Mutating an antibody Fv against Thermosporothrix HspR

Target, the MerR family transcriptional regulator/heat shock protein HspR from Thermosporothrix: MSDTRTHRIMLYNSSQTRFYSEEETIQISRLDPQLIRSLCEDGFIGCHDIVEEQARFNTEDLTLLRRVRRLYNDLGVNLEGIEIILHLRNQLEALQNELEHYQRRER

Starting Fv, with heavy chain (HC) and light chain (LC) each numbered sequentially: VH: EVQLVESGAEVKKPGASVKVSCKASGYTSGLYRWTWVRQAPGQGLEWMGWIISFFGDTNYAQRLQGRVTMTTDTSTSTAYMELRSLRSDDTAVYYCARRRLGQDFNSEDSKIPWGQGTLVTVSS VL: DIQMTQSPSSLSASVGDRVTITCRASQSIGFMLNWYQQKPGKAPKLLISAADILASGVPSRFSGSGSGTDFTLTISSLQPDDFATYYCQQGVKRPRTFGQGTKLEIK

Predicted structure:
Amino acid sequence: MSDTRTHRIMLYNSSQTRFYSEEETIQISRLDPQLIRSLCEDGFIGCHDIVEEQARFNTEDLTLLRRVRRLYNDLGVNLEGIEIILHLRNQLEALQNELEHYQRRER
Amino acid sequence: EVQLVESGAEVKKPGASVKVSCKASGYTSGLYRWTWVRQAPGQGLEWMGWIISFFGDTNYAQRLQGRVTMTTDTSTSTAYMELRSLRSDDTAVYYCARRRLGQDFNSEDSKIPWGQGTLVTVSS
Amino acid sequence: DIQMTQSPSSLSASVGDRVTITCRASQSIGFMLNWYQQKPGKAPKLLISAADILASGVPSRFSGSGSGTDFTLTISSLQPDDFATYYCQQGVKRPRTFGQGTKLEIK
Repeated sequence: MSDTRTHRIMLYNSSQTRFYSEEETIQISRLDPQLIRSLCEDGFIGCHDIVEEQARFNTEDLTLLRRVRRLYNDLGVNLEGIEIILHLRNQLEALQNELEHYQRRER
Repeated sequence: EVQLVESGAEVKKPGASVKVSCKASGYTSGLYRWTWVRQAPGQGLEWMGWIISFFGDTNYAQRLQGRVTMTTDTSTSTAYMELRSLRSDDTAVYYCARRRLGQDFNSEDSKIPWGQGTLVTVSS
Repeated sequence: DIQMTQSPSSLSASVGDRVTITCRASQSIGFMLNWYQQKPGKAPKLLISAADILASGVPSRFSGSGSGTDFTLTISSLQPDDFATYYCQQGVKRPRTFGQGTKLEIK
């Protein structure tokens, strides 16, 4: 592997979460760095506690970025449409969690 | 170039409410986040919250939760911020700012226009 | 809430000087740091996004750097138009807190 990739990977061993640097995330997702930073600013990724200064993204962030890549490259959805889709997914997940919480209370 | 024009200054008594408007010049379709920031006299900037147009989703600073309501009217390109149960420490200039979401930082649409500010004075 | 601390609180400088203002976050914010300029009686103006991306129309004498918890705004050669108050703001968590400000005055 290249020295750059090795030196920039900040692996924090929590019990269940791997973290990635911005440069590593760009390389894995193959997305424009400006798009990744825009998604951060807009609140879709990188919104978690960071143990290491250089580790910004977790595995869930990379999963989301893979979906962004498929929407953009494979389906031709523009960036604004992608953020609408991501927002709707967030709302759906919030409603599903609320429903599961309610159903557990009814037991 | 988009310009935001806020409503005029207001003088209120404690316990009253105020509703500040922020109107964007020209209508453009898009997904916008309207952010409200306030600044007490001689003090720094305080983030109050935002509303995302189209969806109507809001996010408020916890210390304002329960007293603030943000809304939009997309037909008039206008955002509103209402602050209830006013106290003297709510005296501030209230700014709106609008960001178009889903834009590259290099895009001209990545610019963040700000309103001129609305002075709200709360005094007995 | 993430506390943002700027240093110095105020600064006197002459036209042509190189000026450095720092911002420290109480926890890591990765690269999600914005810089604003505000003149008396005016709205804030965005200077820099994502630690080092210069906003459109901002003169190149402004630059930003840093990641994690420590960030710097630099003005390479101070101009008369640059005397203002400067704020940093983190973009990771809500509320998106501002630093207390740094007032830059003419000497």

All structures and effects here were predicted, and no binding was measured.

Mutant 1. HC G30->K + LC V92->G. HC G30 had only grazed target E80, while LC V92 lay against target R56. The mutant was likely on par with the starting design, which remained the working design. HC K30 rested on target E80, and LC G92 gave up target R56 for a faint touch of target C47. LC A50 and LC I53 also picked up target R37 and Q34, respectively, so small gains may have offset the loss.

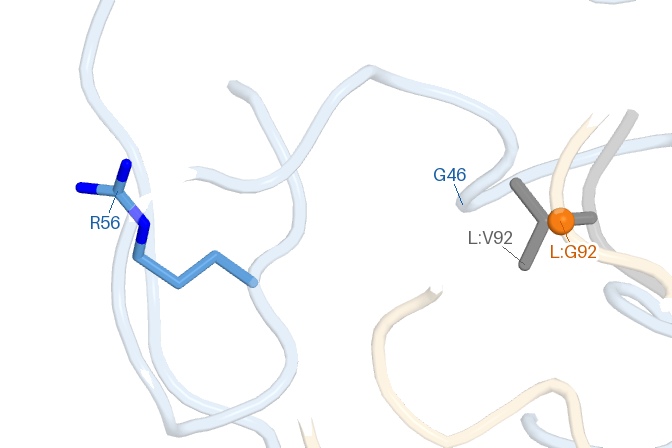
LC V92->G near target G46 and R56, with the old side chain in gray, the new one in orange and target residues in blue. Dashes in these pictures mark polar contacts in a single prediction; the text counts only contacts that most of the models share.

Mutant 2. LC G30->H + LC F31->L. LC G30 had brushed target I50 and R56, and LC F31 had been seated against target R37, C40 and R56. Following these mutations, the target was expected to be bound worse than by the working design. No reliable pose emerged, so new contacts could not be read. Leucine may have covered the site less well than the flat ring, or histidine may have crowded the loop.

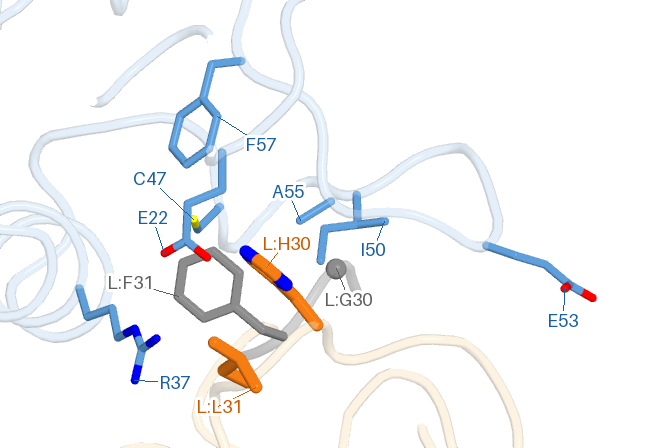
LC G30->H + LC F31->L, with target E22, R37, C47, I50 and F57.

Mutant 3. HC G102->R + LC N34->K + LC V92->D. The HC G102 backbone had hydrogen-bonded to target D42 and E83, LC N34 had skimmed target E41, and LC V92 had met target R56. With these mutations made, binding was likely to be far poorer. The complex could not be placed with confidence. All three new charges looked complementary on paper, but a glycine that binds through its backbone may leave no room for a side chain.

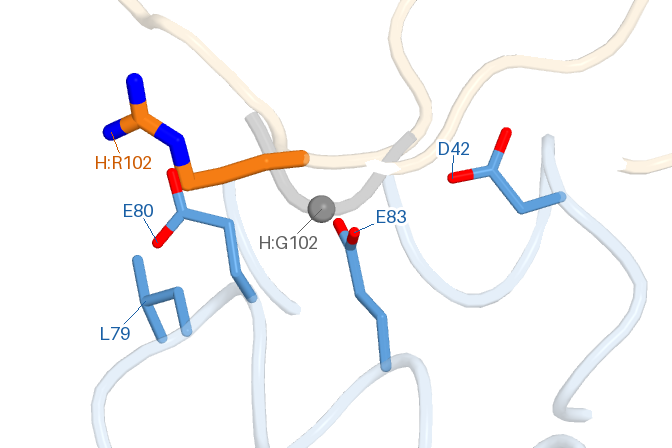
HC G102->R, with target D42, L79, E80 and E83.

Mutant 4. HC F55->Y + HC L101->P + HC N106->G. HC F55 had covered target I84, H87 and L88, HC L101 had leaned on target D42, and HC N106 had scarcely reached target Q34. Applied to the working design, the set was predicted to be strongly detrimental. The pose was too uncertain to interpret. Proline and glycine could have reshaped CDR-H3, and the tyrosine hydroxyl may have suited a largely nonpolar patch poorly.

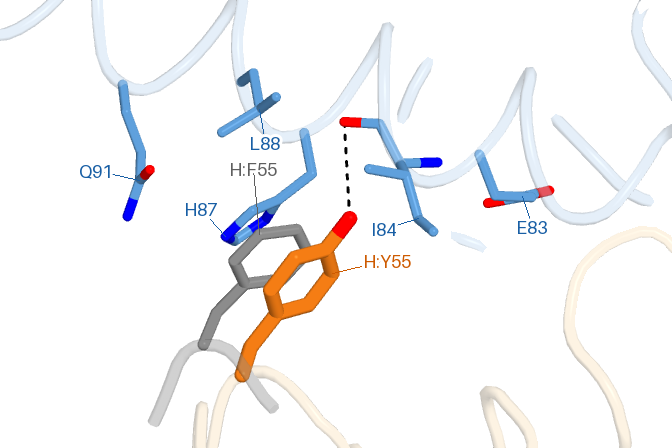
HC F55->Y, with target I84, H87, L88 and Q91.

Mutant 5. HC D104->H + LC G91->S. HC D104 had lain against target Q34, close to the like charge of target D32, and LC G91 had no stable contact. The predicted consequence for complex formation was a gain, and this mutant became the working design. HC H104 hydrogen-bonded to target D32 and nestled among target D32, Q34, L35 and L79. Next door, HC F105 gained packing and a backbone hydrogen bond with target Q34. LC S91 still had no lasting contact, so relief of the acid-acid repulsion seemed the likelier cause, though neither mutation was tried alone.

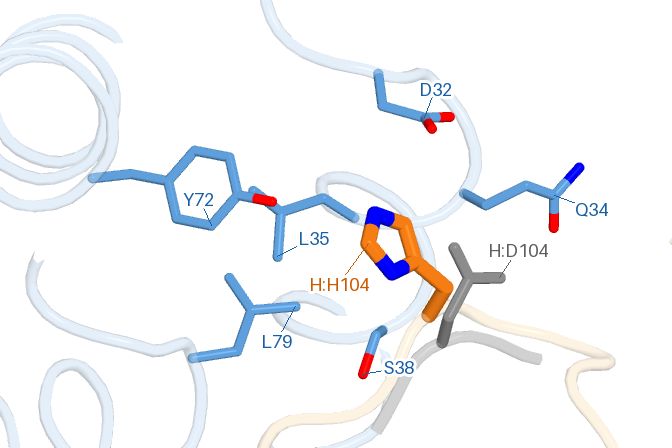
HC D104->H, with target D32, Q34, L35 and L79.

Mutant 6. HC N106->V + LC S49->Y + LC V92->M. HC N106 and framework residue LC S49 had lightly touched target Q34 and E41, respectively, while LC V92 now sat against target C47. Much weaker binding was computed. Neither HC V106 nor LC Y49 held a contact, LC M92 only brushed target C47 and H48, and HC F105 lost its hold on target Q34. The bulky tyrosine might have displaced CDR-H3, but the cause was not isolated.

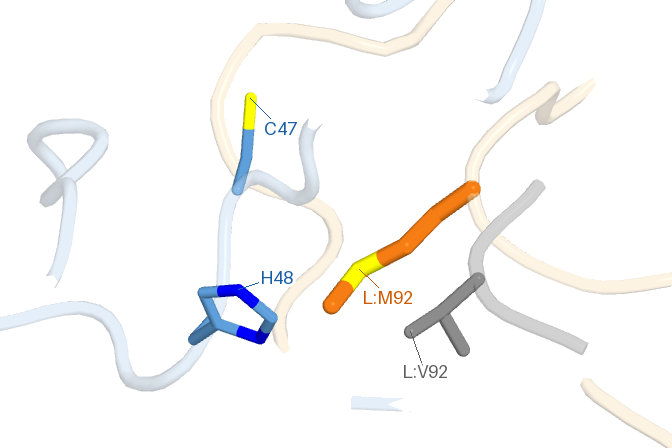
LC V92->M, with target C47 and H48.

Mutant 7. HC R100->S + HC G102->D. HC R100 had formed a salt bridge with target E80, and the HC G102 backbone had bonded to target E83. The mutant was likely a far poorer binder than the working design. It gave no trustworthy pose. Removing a positive charge and adding a negative one beside these glutamates probably worked against it, as may the loss of glycine itself.

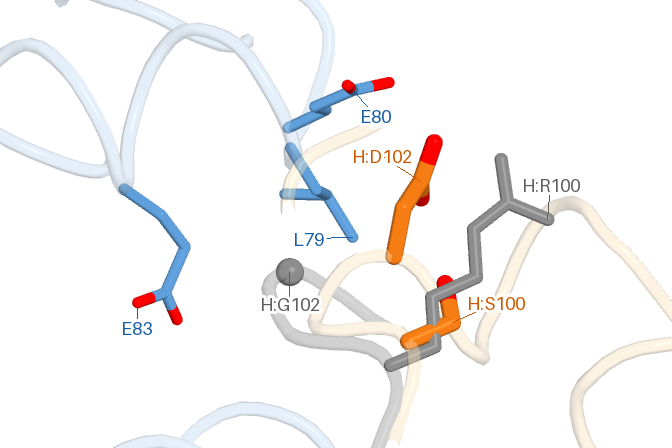
HC R100->S + HC G102->D, with target L79, E80 and E83.

Mutant 8. HC F105->L + LC S28->I + LC V92->I. HC F105 had contacted target Q34 and R37, with a backbone hydrogen bond to the former. LC S28 had just reached target I50, and LC V92 had rested on target C47. After these mutations, the target was expected to be bound far better, and the mutant became the working design. HC L105 lay along target R37, S38 and E41. LC I28 met target I50 and E52, and LC I92 spanned target C47 and I50. LC F31 added target E22 and R37, and HC L31 added target I84.

The isoleucines plausibly formed a hydrophobic clasp around target I50, while leucine may have fitted the helix face better, but the credit could not be divided. The gain came although HC H104 lost its hydrogen bond to target D32 and its contact with target L79, and HC R99 lost its salt bridge to target D42.

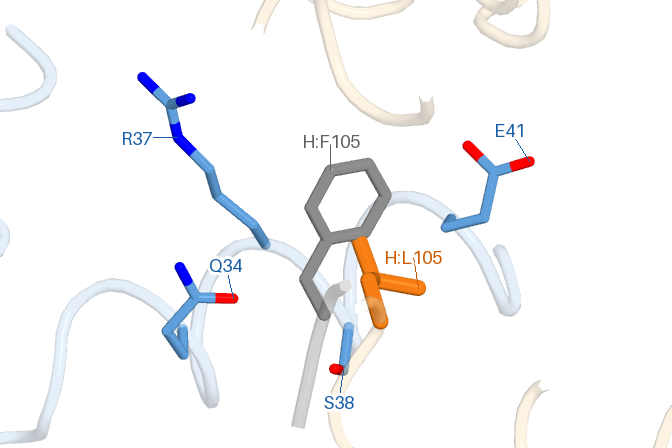
HC F105->L, with target Q34, R37, S38 and E41.

Mutant 9. HC D57->L + HC L101->Y. HC D57 had hydrogen-bonded to target H87, and HC L101 had abutted target D42. With this pair introduced, binding was likely to be poorer. HC L57 touched target Q91 instead, HC Y101 reached target D42 and F44, and HC L31 no longer lay against target E80. The added packing apparently did not make up for what was lost, including the polar link to the histidine.

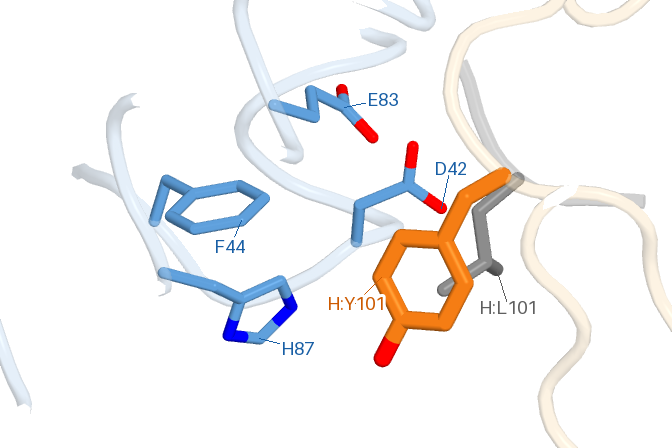
HC L101->Y, with target D42, F44, E83 and H87.

Mutant 10. HC R100->S + LC N34->Q. HC R100 had been paired with target E80, and LC N34 by now hydrogen-bonded to target E41. The combination was predicted to be detrimental to binding. LC Q34 kept its hydrogen bond, whereas HC S100 made no lasting contact. The missing salt bridge was the simplest explanation, and a restored bridge from HC R99 to target D42 did not compensate.

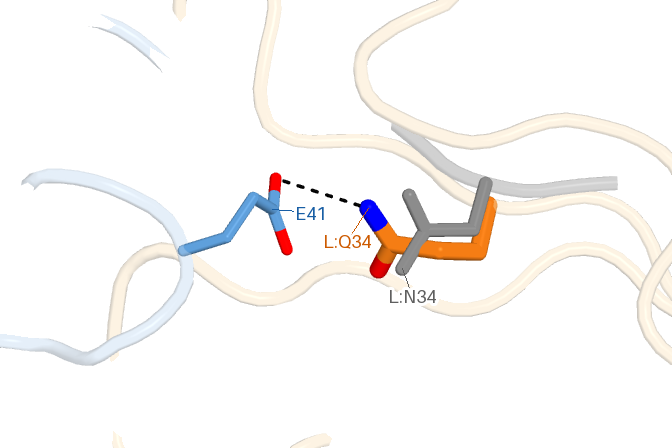
LC N34->Q, with target E41.

Mutant 11. HC G30->K + LC I28->V. HC G30 had been at the fringe of target E80, and LC I28 had lain across target I50 and E52. The modelled effect on complex formation was a loss. HC K30 hardly engaged target E80, and LC V28 kept only target I50. Also gone were the hydrogen bond from LC S67 to target E53, and the packing of LC I92 on target C47 and of LC K93 on target D49. Since the lysine had appeared in neutral mutant 1, suspicion fell on valine, whose missing carbon may have loosened the grip on this target loop.

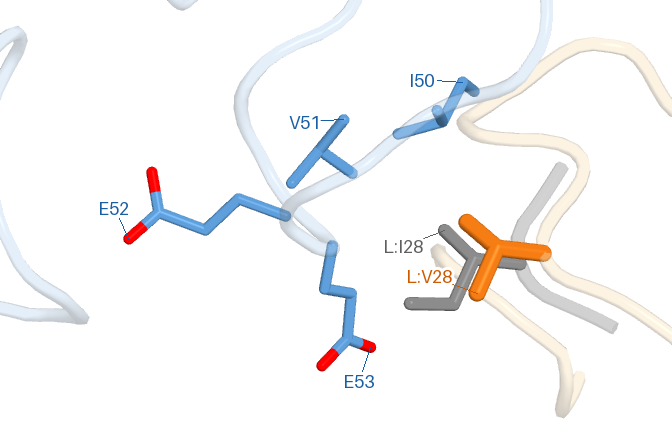
LC I28->V, with target I50, V51, E52 and E53.

Mutant 12. HC R100->A + LC I28->V + LC F31->I. HC R100 had bridged to target E80, LC I28 had contacted target I50 and E52, and LC F31 had sat among target E22, R37, C40 and F57. The computation gave much weaker binding. HC A100 held no contact, LC V28 merely grazed target D49, and LC I31 met only target R37 and C47. LC K93 also lost its salt bridge to target D49. Shrinking these side chains together probably weakened the hold of both chains.

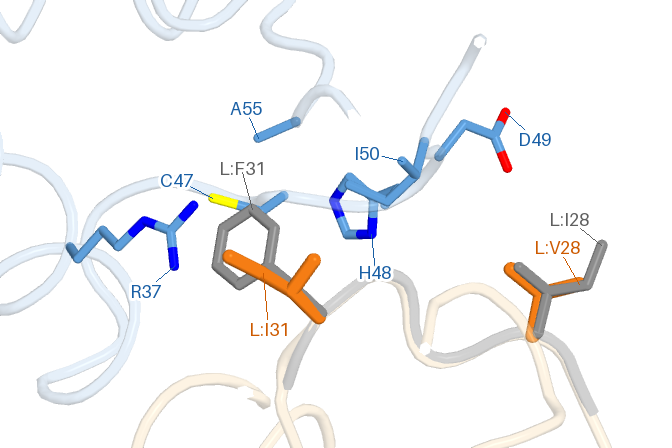
LC I28->V + LC F31->I, with the old binder laid onto the new pose, near target R37, C47, D49 and I50.

Mutant 13. HC F55->Y + HC Q103->V. HC F55 had rested on target I84, H87 and L88, and the HC Q103 backbone had hydrogen-bonded to target S38. This was likely a much poorer binder than the working design. HC V103 preserved the backbone bond. HC Y55 stayed on target I84 and H87 and bonded to the I84 backbone, but lost target L88. The hydroxyl may have pushed the ring off its hydrophobic seat, or the branched valine may have strained CDR-H3. The contacts alone hardly explained so large a drop.

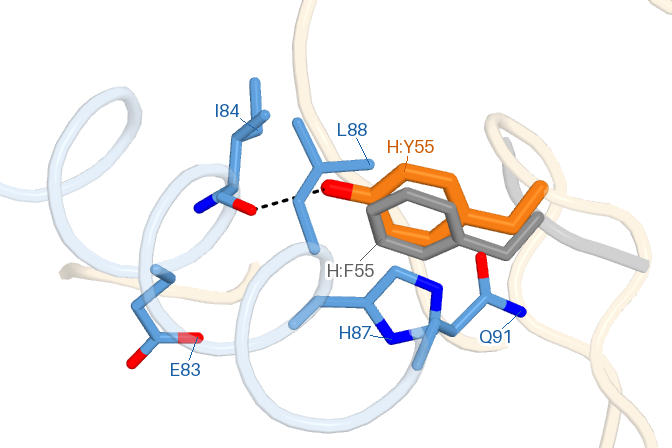
HC F55->Y, with target E83, I84, H87 and L88.

Mutant 14. HC G102->E + HC Q103->Y + LC I92->L. The HC G102 backbone had bonded to target D42, E80 and E83, that of HC Q103 had bonded to target S38, and LC I92 had touched target C47 and I50. Following these mutations, the target was expected to be bound far worse. No dependable pose was obtained. Arginine, aspartate and glutamate at HC 102 had now each accompanied this result, which suggested a need for glycine's size or flexibility, although other mutations were always present.

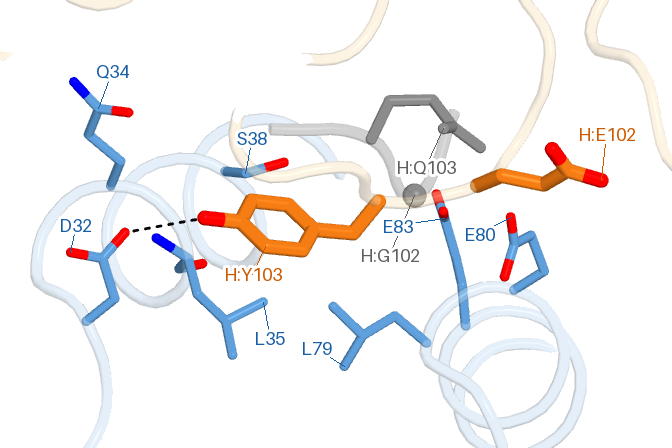
HC G102->E + HC Q103->Y, with target Q34, S38, E80 and E83.

Mutant 15. LC I28->D + LC R96->K. LC I28 had pressed against target I50 and E52, while LC R96 had held target E41 by a salt bridge and a hydrogen bond to its backbone. With both mutations made, binding was likely to be far poorer. Neither new residue kept a stable contact. Aspartate was presumably unwelcome beside a hydrophobic residue in an acidic loop. Lysine retained the charge but perhaps lacked the reach and forked geometry with which arginine bound both side chain and backbone.

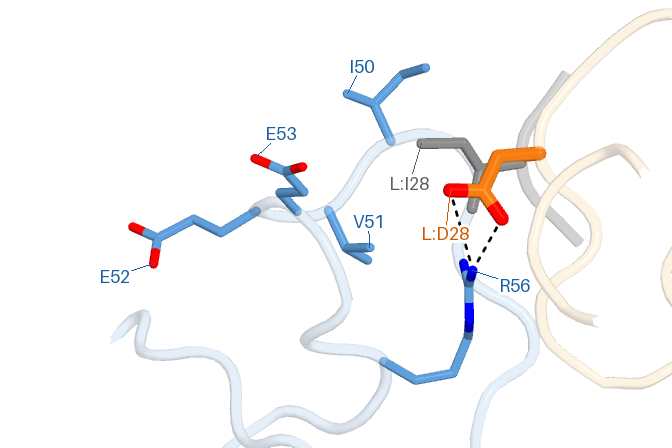
LC I28->D, with target I50, E52, E53 and R56.

Mutant 16. HC D57->Y + HC L101->N + LC R96->K. The original residues had, in order, hydrogen-bonded to target H87, lain against target D42 and gripped target E41. Together the mutations were predicted to be strongly detrimental. HC Y57 contacted target H87 and Q91, hydrogen-bonding to the latter, and HC N101 stayed on target D42. LC K96 again failed to engage the target, which made it a likely contributor, even though HC R33 took over the bond to the target E41 backbone.

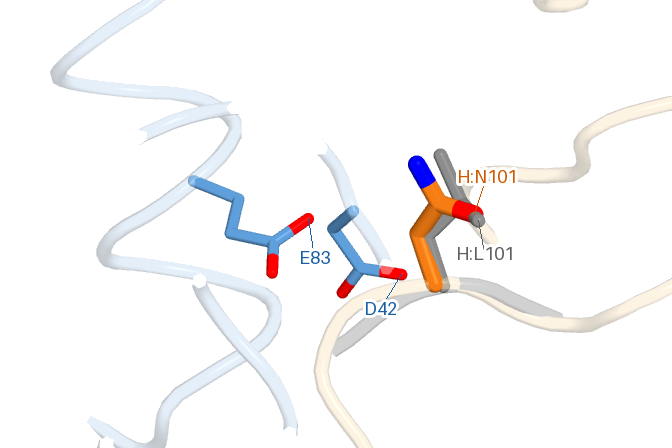
HC L101->N, with target D42 and E83.

Mutant 17. HC D57->F + LC I28->P. HC D57 had been hydrogen-bonded to target H87, and LC I28 had covered target I50 and E52. The predicted consequence for complex formation was a large loss. HC F57 lay against target H87 and Q91 without the hydrogen bond, and LC P28 retained only target I50. The same contacts of LC S67, I92 and K93 vanished as in mutant 11, which suggested that isoleucine helped keep the wider LC surface seated.

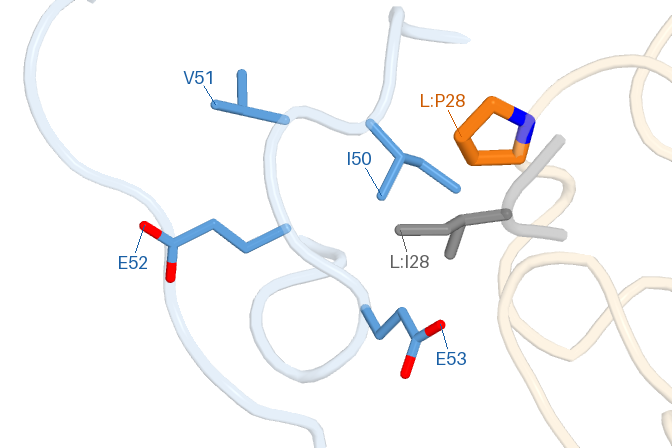
LC I28->P, with target I50, V51, E52 and E53.

Mutant 18. LC I29->S + LC R96->L. LC I29 had made only glancing contact with target I50, and LC R96 had bound both the side chain and the backbone of target E41. Binding was computed to be much weaker. Both new residues lacked lasting contacts, and LC S67 lost its bond to target E53. Leucine could not replace arginine's polar interactions, and serine may have removed internal support from CDR-L1.

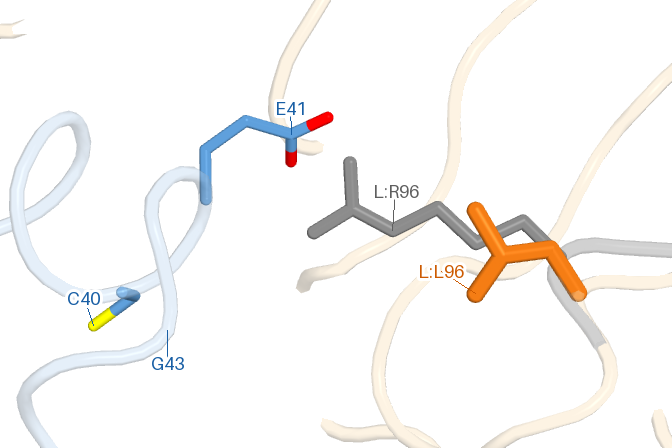
LC R96->L, with target C40, E41 and G43.

The best design overall was mutant 8, which carried HC D104->H + HC F105->L + LC S28->I + LC G91->S + LC V92->I. It was predicted to bind far better than the starting Fv, with a confidently modelled interface.

Its sequence: VH: EVQLVESGAEVKKPGASVKVSCKASGYTSGLYRWTWVRQAPGQGLEWMGWIISFFGDTNYAQRLQGRVTMTTDTSTSTAYMELRSLRSDDTAVYYCARRRLGQHLNSEDSKIPWGQGTLVTVSS VL: DIQMTQSPSSLSASVGDRVTITCRASQIIGFMLNWYQQKPGKAPKLLISAADILASGVPSRFSGSGSGTDFTLTISSLQPDDFATYYCQQSIKRPRTFGQGTKLEIK

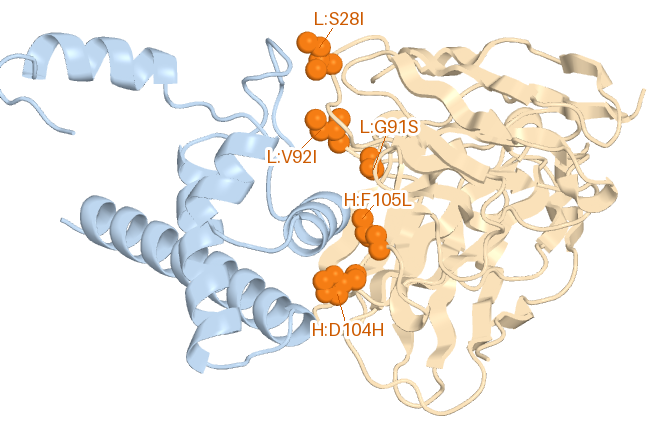
The whole final complex, with the target in pale blue, the binder in pale orange and the side chains that differ from the start as orange spheres.

The predictions favored a binder that met this target's acidic residues with positive or hydrogen-bonding groups, though every mutation was judged in combination with others. Target E41 was central, held by LC R96 and HC R99 together with LC N34 and LC S91. HC R100 paired with target E80, and LC K93 with target D49. CDR-H3 bound target S38, D42, E80 and E83 through its backbone, with glycine favored at HC 102. Histidine was preferred to an acid at HC 104, near target D32, whereas aspartate suited HC 57 opposite target H87 and LC 52 opposite target R37.

Nonpolar contacts appeared to need a close match in shape. The models favored isoleucine at LC 28 and LC 92 around target I50, and leucine at HC 105 along target R37, S38 and E41. They favored phenylalanine at LC 31 against target R37, C40 and F57, and at HC 55 against target I84, H87 and L88. They argued against any tested side chain at HC 102, against replacing HC R100 or LC R96 (the latter even with lysine), and against shorter or acidic residues at LC 28. Tyrosine at HC 55 and bulky replacements for HC D57 also appeared only in mutants predicted to bind worse.